Interviewer: A histidine sits midway along an exposed strand of our target, a DUF4262 domain-containing protein from Mycolicibacterium.

The target sequence is: MCWICDHPEATRQDYLDLLREKTFKRGWAVHYVEHARRPFGYTIGLSEAGLPELLITGLPPLMTSKLLNTVAEYMVDESKPSPGDTITLPDDWFAEFIEVSEPTAHLGFAVELCGRDIRALQVVWYDRHGHSPWCSEFNRGGPRQPVLGLRASPESA

The starting minibinder, 84 residues long, is: DDDDEKYVYINALFIDKDGENIIEYMVKVYVDENGKLPSIEEFISIANEIGSRYTDSPFEKPFLTKSGILIITSESGETIIFFL

Computed backbone of the complex, before any changes:
């Protein structure tokens, strides 16, 4: 049955509720922004469980989805990380969490579906040689990983 | 080029059949001299171009609301939404 066909004058909120029903089967979905300059992905729905949403920049869609799902499962099943925490992920990925400074500026559909009162952690991945994006040797000087907040453990002044 | 073709960018979402992955696109869509969007058939063609990356199932079932949300569904349950 096509709900939208039965509600031709449906409000925007009615469509958002339908989208939520379609996408939140396991508690979250991964939303990837493909358009140009700085592709990135984030979760939608973790905030409904009182958890921060998760975000990754600088990786293609499949890898972004894989890592975000892995971290989301860890948060739901084990422990919520704090900014500054690190994690070892499958296939020897290493990552560090930071608080996203303005999550409503980046996680547009999470705001649409879950409200403006959300928090987000960026999963800041390290390259295969163990360098963080704050290190000049990251990706051997190649592509950068945009970081959308302040590192939780900045060098003390 | 010399043709001064008019176009707009349309925000579009692909949602996989399980609803676990959403991919957001900005799609260049050519409009007529008055800025009128093309037919639903053109959007079905665009939806199949996007969807062919993820499924062999054709996108065939359009639904357009008066608010300008166009939803096109594949036989296997994938969804593409255009925000017109």
């Amino acid at each position: 049955m096509c709900w939208i066909c039965d509600h031709p004058e449906a409000t925007r909120q009615d469509y958002l509720d339908l989208l939520r029903e379609k996408t939140f089967k396991r508690g979250w979905a991964v939303h990837y922004v493909e358009h140009a300059r700085r592709p990135f992905g984030y979760t939608i729905g973790l905030s409904e469980a009182g958890l921060p949403e998760l975000l990754i920049t600088g990786l293609p869609p499949l890898m972004t989805s894989k890592l975000l799902n892995t971290v989301a499962e860890y948060m739901v099943d084990e422990s919520k990380p704090s900014p500054g925490d690190t994690i070892t992920l499958p296939d020897d990925w290493f990552a560090e969490f930071i608080e996203v400074s303005e999550p409503t500026a980046h996680l547009g559909f999470a705001v649409e579906l879950c409200g403006r009162d959300i928090r987000a952690l960026q999963v800041v991945w390290y390259d295969r040689h163990g360098h963080s994006p704050w290190c000049s040797e990251f990706n051997r000087g190649g592509p950068r990983q945009p970081v959308l907040g302040l590192r939780a453990s900045p060098e003390s002044a | 080029d010399d043709d001064d073709e008019k176009y707009v960018y349309i925000n579009a979402l692909f949602i996989d059949k399980d609803g676990e992955n959403i991919i957001e696109y900005m799609v260049k869509v050519y409009v007529d001299e008055n800025g009128k969007l093309p037919s639903i058939e053109e959007f079905i063609s665009i939806a199949n171009e996007i969807g062919s990356r993820y499924t062999d199932s054709p996108f065939e079932k359009p639904f357009l609301t008066k608010s300008g949300i166009l939803i096109i569904t594949s036989e296997s349950g994938e969804t593409i939404i255009f925000f017109l």

How does the binder meet that histidine?

Designer: Its second strand runs past target His31, forming backbone hydrogen bonds with target Val30, Tyr32 and Glu34. All structures and binding effects here are computed, and none is measured. Each step makes replacements in the binder and is compared with the running best.

Interviewer: Binder Asp18 has no steady target contact, while Glu20, in the same loop, forms a salt bridge with target Arg26 and a backbone hydrogen bond with Val30. What is your verdict on D18N+E20K?

Designer: Unfavourable; predicted binding goes down. No reliable bound arrangement emerges. Lysine may repel target Arg26, though the effects of the two replacements cannot be separated.

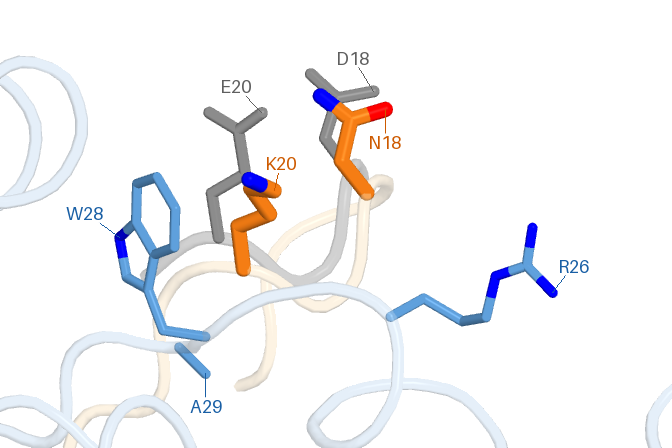
D18N+E20K near target Arg26, Trp28 and Ala29, with old side chains gray, new ones orange and target residues blue. Dashes in these pictures mark polar contacts in a single prediction; the description keeps to bonds found in a majority of the models.

Interviewer: On the binder's second strand, Ile23 rests against target Tyr32. Binder Glu24 hydrogen-bonds to target His31 and His35, and pairs its backbone with Tyr32 and Glu34. Is I23V+E24K a gain, a loss or neutral?

Designer: A large predicted loss, with no dependable placement of the binder. Glutamate can accept hydrogen bonds from histidines and lysine's side chain cannot, which is a plausible cause, but the smaller valine may contribute.

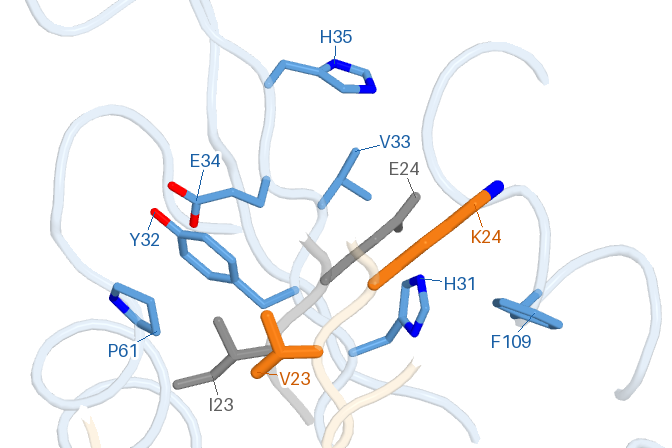
I23V+E24K beside target His31, Tyr32 and His35.

Interviewer: Phe63, on the binder's third strand, touches target Cys5. Does F63Y hurt binding?

Designer: No, predicted binding is essentially unchanged. Tyrosine keeps the contact and hydrogen-bonds to the backbone of target Cys5, while binder Thr65 bonds to that of target Ala10. These bonds may only repay the cost of displacing water. Phe63 stays.

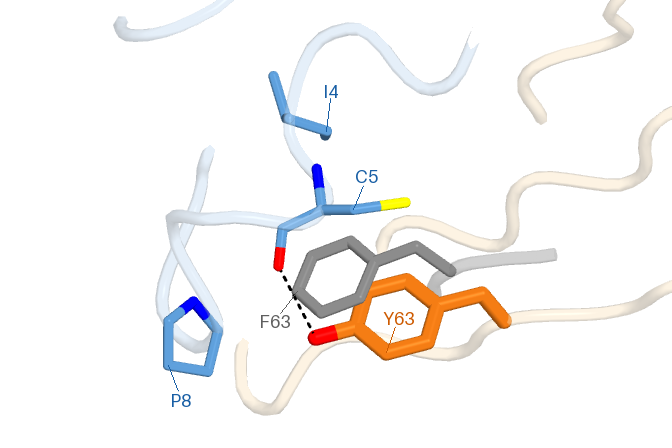
F63Y near target Ile4, Cys5 and Pro8.

Interviewer: Met26, on the binder's second strand, lies against target His35. Is M26H an improvement?

Designer: No, a predicted regression. The new histidine still touches target His35, so the contacts do not explain the drop. Perhaps a flexible chain fits here better than a ring.

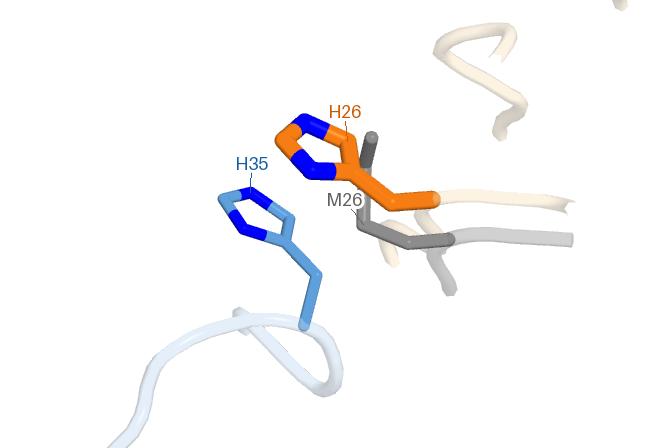
M26H beside target His35.

Interviewer: Return to binder Glu24 and its bonds to target His31 and His35. How do you judge E24K alone?

Designer: Very unfavourable; computed binding falls sharply, and the binder's position becomes uncertain. Lysine therefore needs no help from I23V to do the damage. The target's histidines probably favor an acidic hydrogen-bond acceptor.

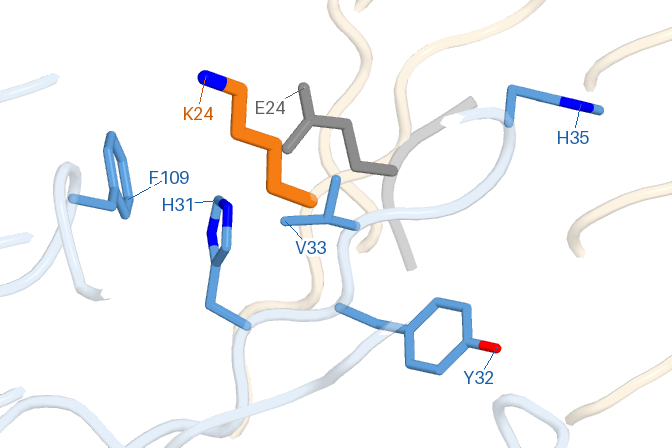
E24K near target His31, Val33 and His35.

Interviewer: Binder Asn11, on the first strand, has no lasting contact. Binder Ile22 touches target His31 and pairs with the backbone of Val30 and Tyr32, while binder Glu24 engages both histidines. How would you label N11D+I22R+E24L?

Designer: A large predicted loss, without a convincing complex. Leucine, like lysine, removes the carboxylate at binder position 24, which fits the earlier inference. The other replacements may add to the harm.

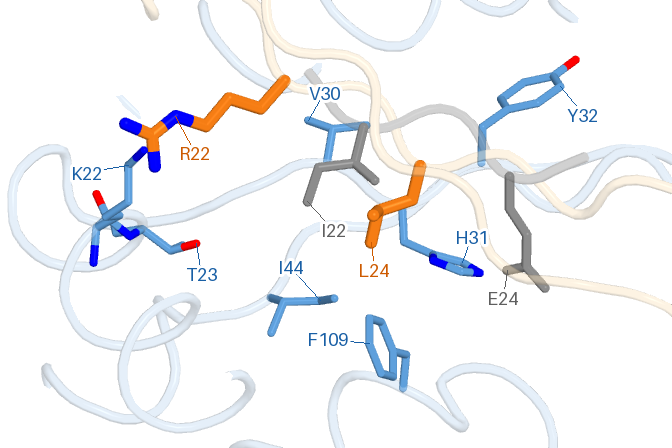
I22R+E24L near target Val30, His31 and Tyr32.

Interviewer: Tyr25, on the binder's second strand, leans on target Glu34. Does Y25R hurt?

Designer: No, it is predicted to help, and it joins the running best. Arginine forms a salt bridge with target Glu34, and the binder shifts. Its Ser67 now hydrogen-bonds to target Asp14 and its Ile81 meets target Leu18, while its Ile23 leaves target Tyr32. Charge pairing probably helps, perhaps along with the new seating.

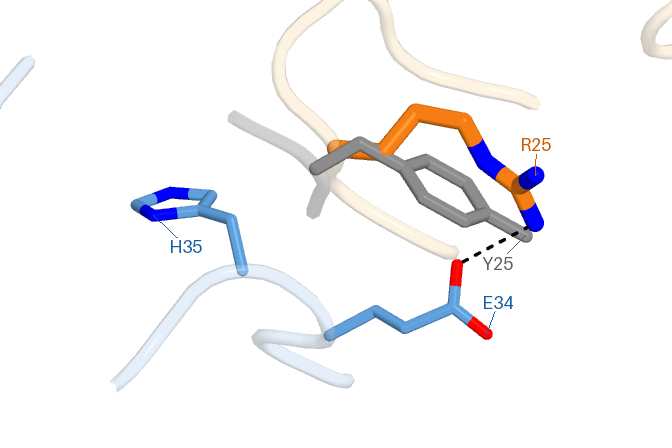
Y25R beside target Glu34 and His35.

Interviewer: Binder Arg25 now bridges to target Glu34, and binder Met26 touches target His35. Does R25E+M26P improve on that?

Designer: No, it is a severe predicted regression. Glutamate touches target Glu34 with no salt bridge, proline only grazes that residue, and binder Glu24 loses target His35. New packing elsewhere does not compensate. Like charges may repel, and proline, which lacks a backbone amide hydrogen, may distort the strand.

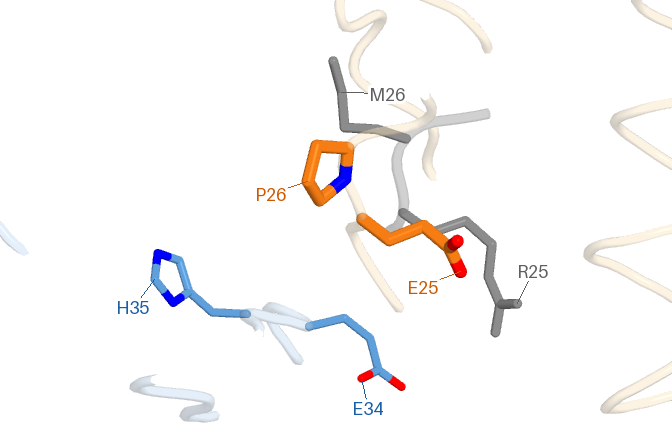
R25E+M26P beside target Glu34 and His35.

Interviewer: Binder Ile22 now sits against target Ala29 and His31, with its backbone pairing intact. What verdict does I22H get?

Designer: Unfavourable; modelled binding drops. Histidine keeps those contacts and even adds a hydrogen bond to target His31. Elsewhere, the binder gains contacts with target Ile4 and Cys5 but loses others with Thr11, Asp14 and Tyr15. A polar ring may seat the binder less well than a branched hydrocarbon does.

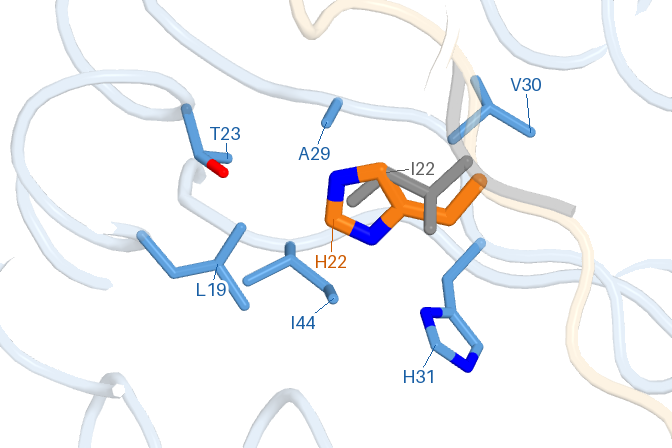
I22H near target Ala29, Val30 and His31.

Interviewer: On the binder's first strand, Leu13 touches target Tyr15 and Ile15 has no steady partner. Its fifth-strand Thr79 hydrogen-bonds to target Lys22. Gain, loss or neutral for L13V+I15M+T79F?

Designer: A large computed loss, leaving no trustworthy arrangement to inspect. Valine shortens the reach toward target Tyr15 and phenylalanine removes the hydroxyl available to Lys22, but no single replacement can be blamed.

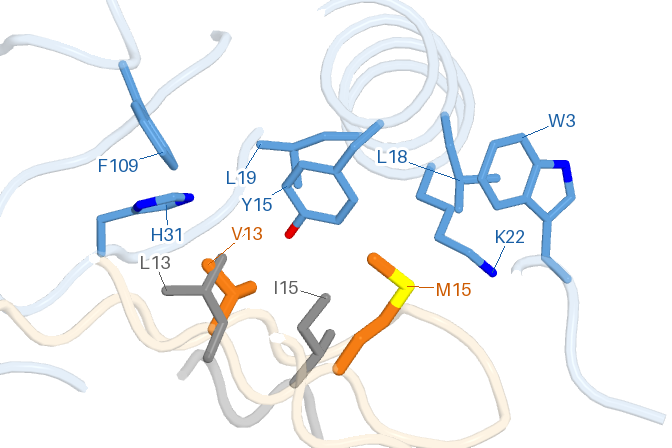
L13V+I15M near target Tyr15, Leu18, Leu19 and Phe109.

Interviewer: Binder Glu20 now lies against target Arg26 without a salt bridge, and its backbone still bonds to target Val30. Does E20Y hurt?

Designer: Yes, it hurts predicted binding. Tyrosine preserves both contacts, and the second strand gains some packing. However, the hydrogen bonds from binder Ser67 to target Asp14 and from binder Thr79 to target Lys22 disappear, so the cost may lie there.

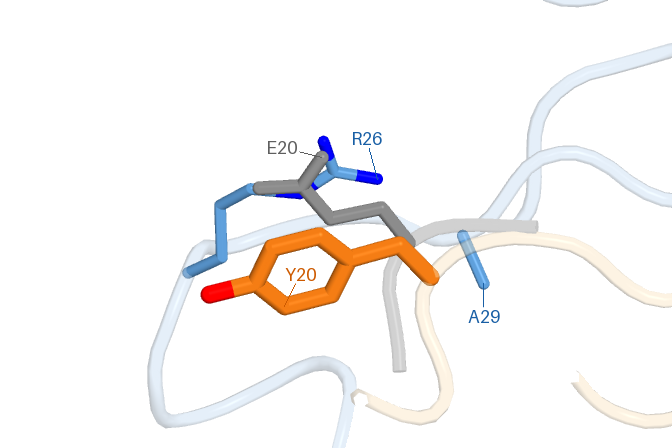
E20Y near target Arg26 and Ala29.

Interviewer: In the running best, binder Asn11 touches target Trp3. Is N11T an improvement?

Designer: No; predicted binding is neither better nor worse. Threonine has no consistent target contact, suggesting that asparagine's touch is worth little. Asn11 stays.

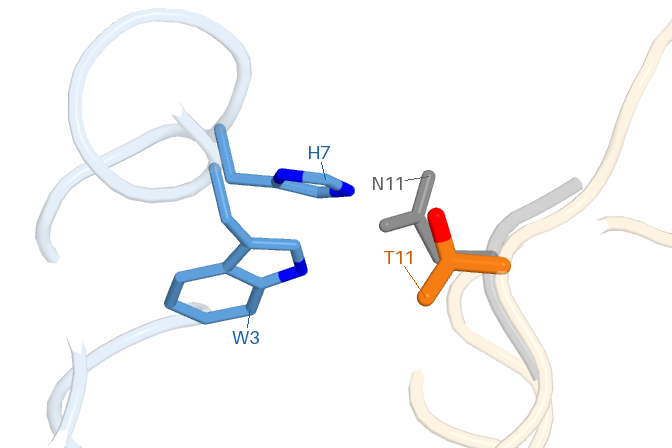
N11T near target Trp3 and His7.

Interviewer: Binder Met26 meets target His35, and Ile69, on the binder's fourth strand, rests on target Thr11, Asp14 and Tyr15. Your verdict on M26E+I69L?

Designer: Favourable; predicted binding goes up, and both carry forward. Each new residue keeps the same partners, so the contacts offer no clear explanation. Glutamate may suit target His35 electrostatically, or leucine may fit the target helix better.

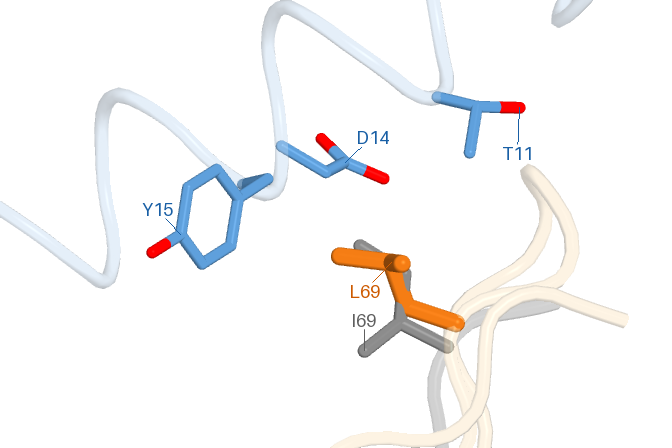
I69L beside target Thr11, Asp14 and Tyr15.

Interviewer: Binder Asn11 still touches target Trp3, and binder Arg25 bridges to target Glu34. Which label fits N11Y+R25Y?

Designer: A large predicted loss. Each tyrosine touches the old partner, but position 25 loses its salt bridge. Binder Ile23 also leaves target Glu34 and binder Glu24 leaves target Trp3, although binder Glu20 regains its bridge to target Arg26. Given the Y25R step, losing arginine is the likelier cause, though N11Y may contribute.

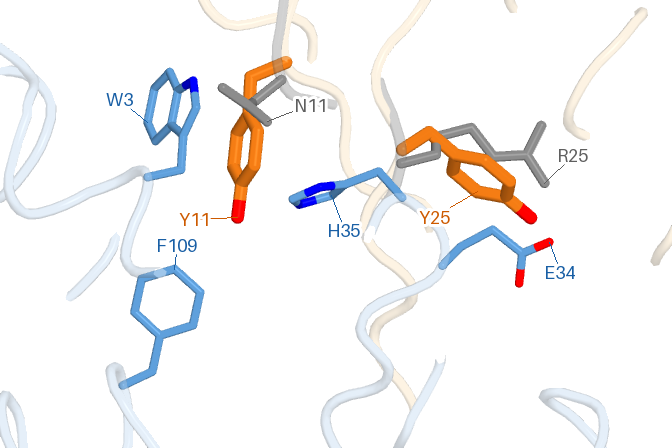
N11Y+R25Y near target Trp3, Glu34, His35 and Phe109.

Interviewer: Besides Asn11 on target Trp3, the binder has Glu20 on target Arg26 and Val30, and fifth-strand Ile81 on target Tyr15 and Leu18. Does N11L+E20Y+I81V hurt?

Designer: No, it helps predicted binding, and all three enter the running best. Leucine reaches target Phe109, tyrosine keeps the loop's contacts, and valine only brushes its partners. Binder Thr65 gains packing against target Asp14, while binder Glu24 and Phe83 release target Trp3. Leucine against an aromatic ring is a plausible benefit, especially as E20Y alone is unfavourable in an earlier design, but this step does not isolate it.

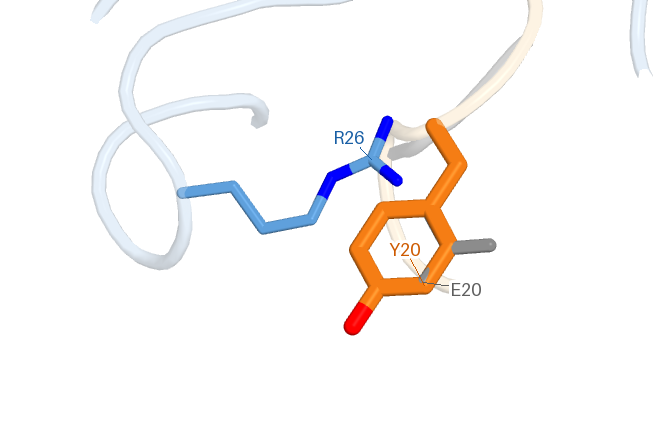
E20Y beside target Arg26.

Interviewer: Arg53, on the binder's helix, also forms a salt bridge with target Glu34. Does R53Y improve binding?

Designer: No; computed binding is about level, so Arg53 stays. Tyrosine makes no regular target contact, binder Leu11 moves from target Phe109 to Trp3, and binder Thr79 loses packing against target Lys22. This bridge seems dispensable, perhaps because binder Arg25 already pairs with the same glutamate.

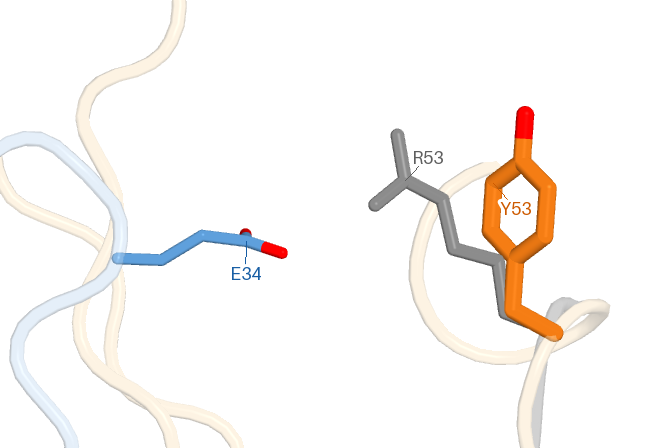
R53Y near target Glu34.

Interviewer: Which design comes out best overall?

Designer: The one carrying N11L+E20Y+Y25R+M26E+I69L+I81V. It is predicted to bind far better than the start, with a confidently modelled interface.

Its sequence is: DDDDEKYVYILALFIDKDGYNIIEREVKVYVDENGKLPSIEEFISIANEIGSRYTDSPFEKPFLTKSGLLIITSESGETIVFFL

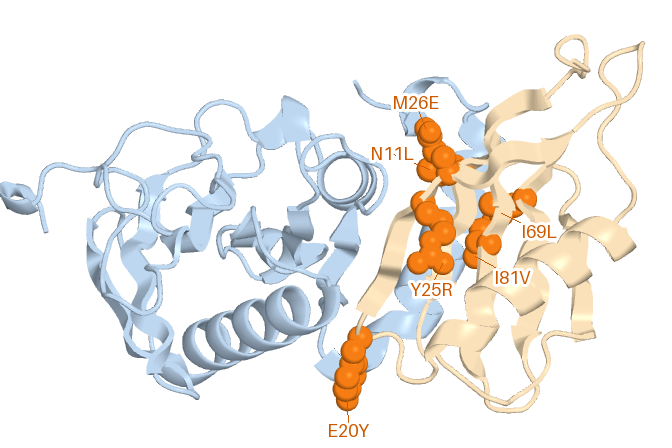
The whole final complex, with the target pale blue, the binder pale orange and side chains that differ from the start as orange spheres.

Interviewer: What does this target want from a binder?

Designer: The predictions favor a binder strand that pairs with the backbone of target Val30, Tyr32 and Glu34. Along it, they favor hydrophobic Ile22 against target Ala29 and His31, acidic Glu24 engaging target His31 and His35, and positive Arg25 opposite target Glu34. Glutamate at binder position 26 also fits, though its benefit is seen only together with Leu69.

Around that strand, the favored design lays hydrophobic Leu11, Leu13, Leu69 and Phe83 across the target patch that includes Tyr15 and Phe109. Its small polar residues Thr65 and Ser67 hydrogen-bond to target Asp14, and its Thr79 to target Lys22, though their individual worth is untested.

The predictions argue against lysine at binder position 24 and histidine at 22 or 26. With less certainty, because other replacements accompany them, they also disfavor leucine at 24, glutamate at 25, proline at 26 and lysine at 20. An extra hydrogen bond does not by itself promise better predicted binding, so judge each replacement by what happens across the whole interface.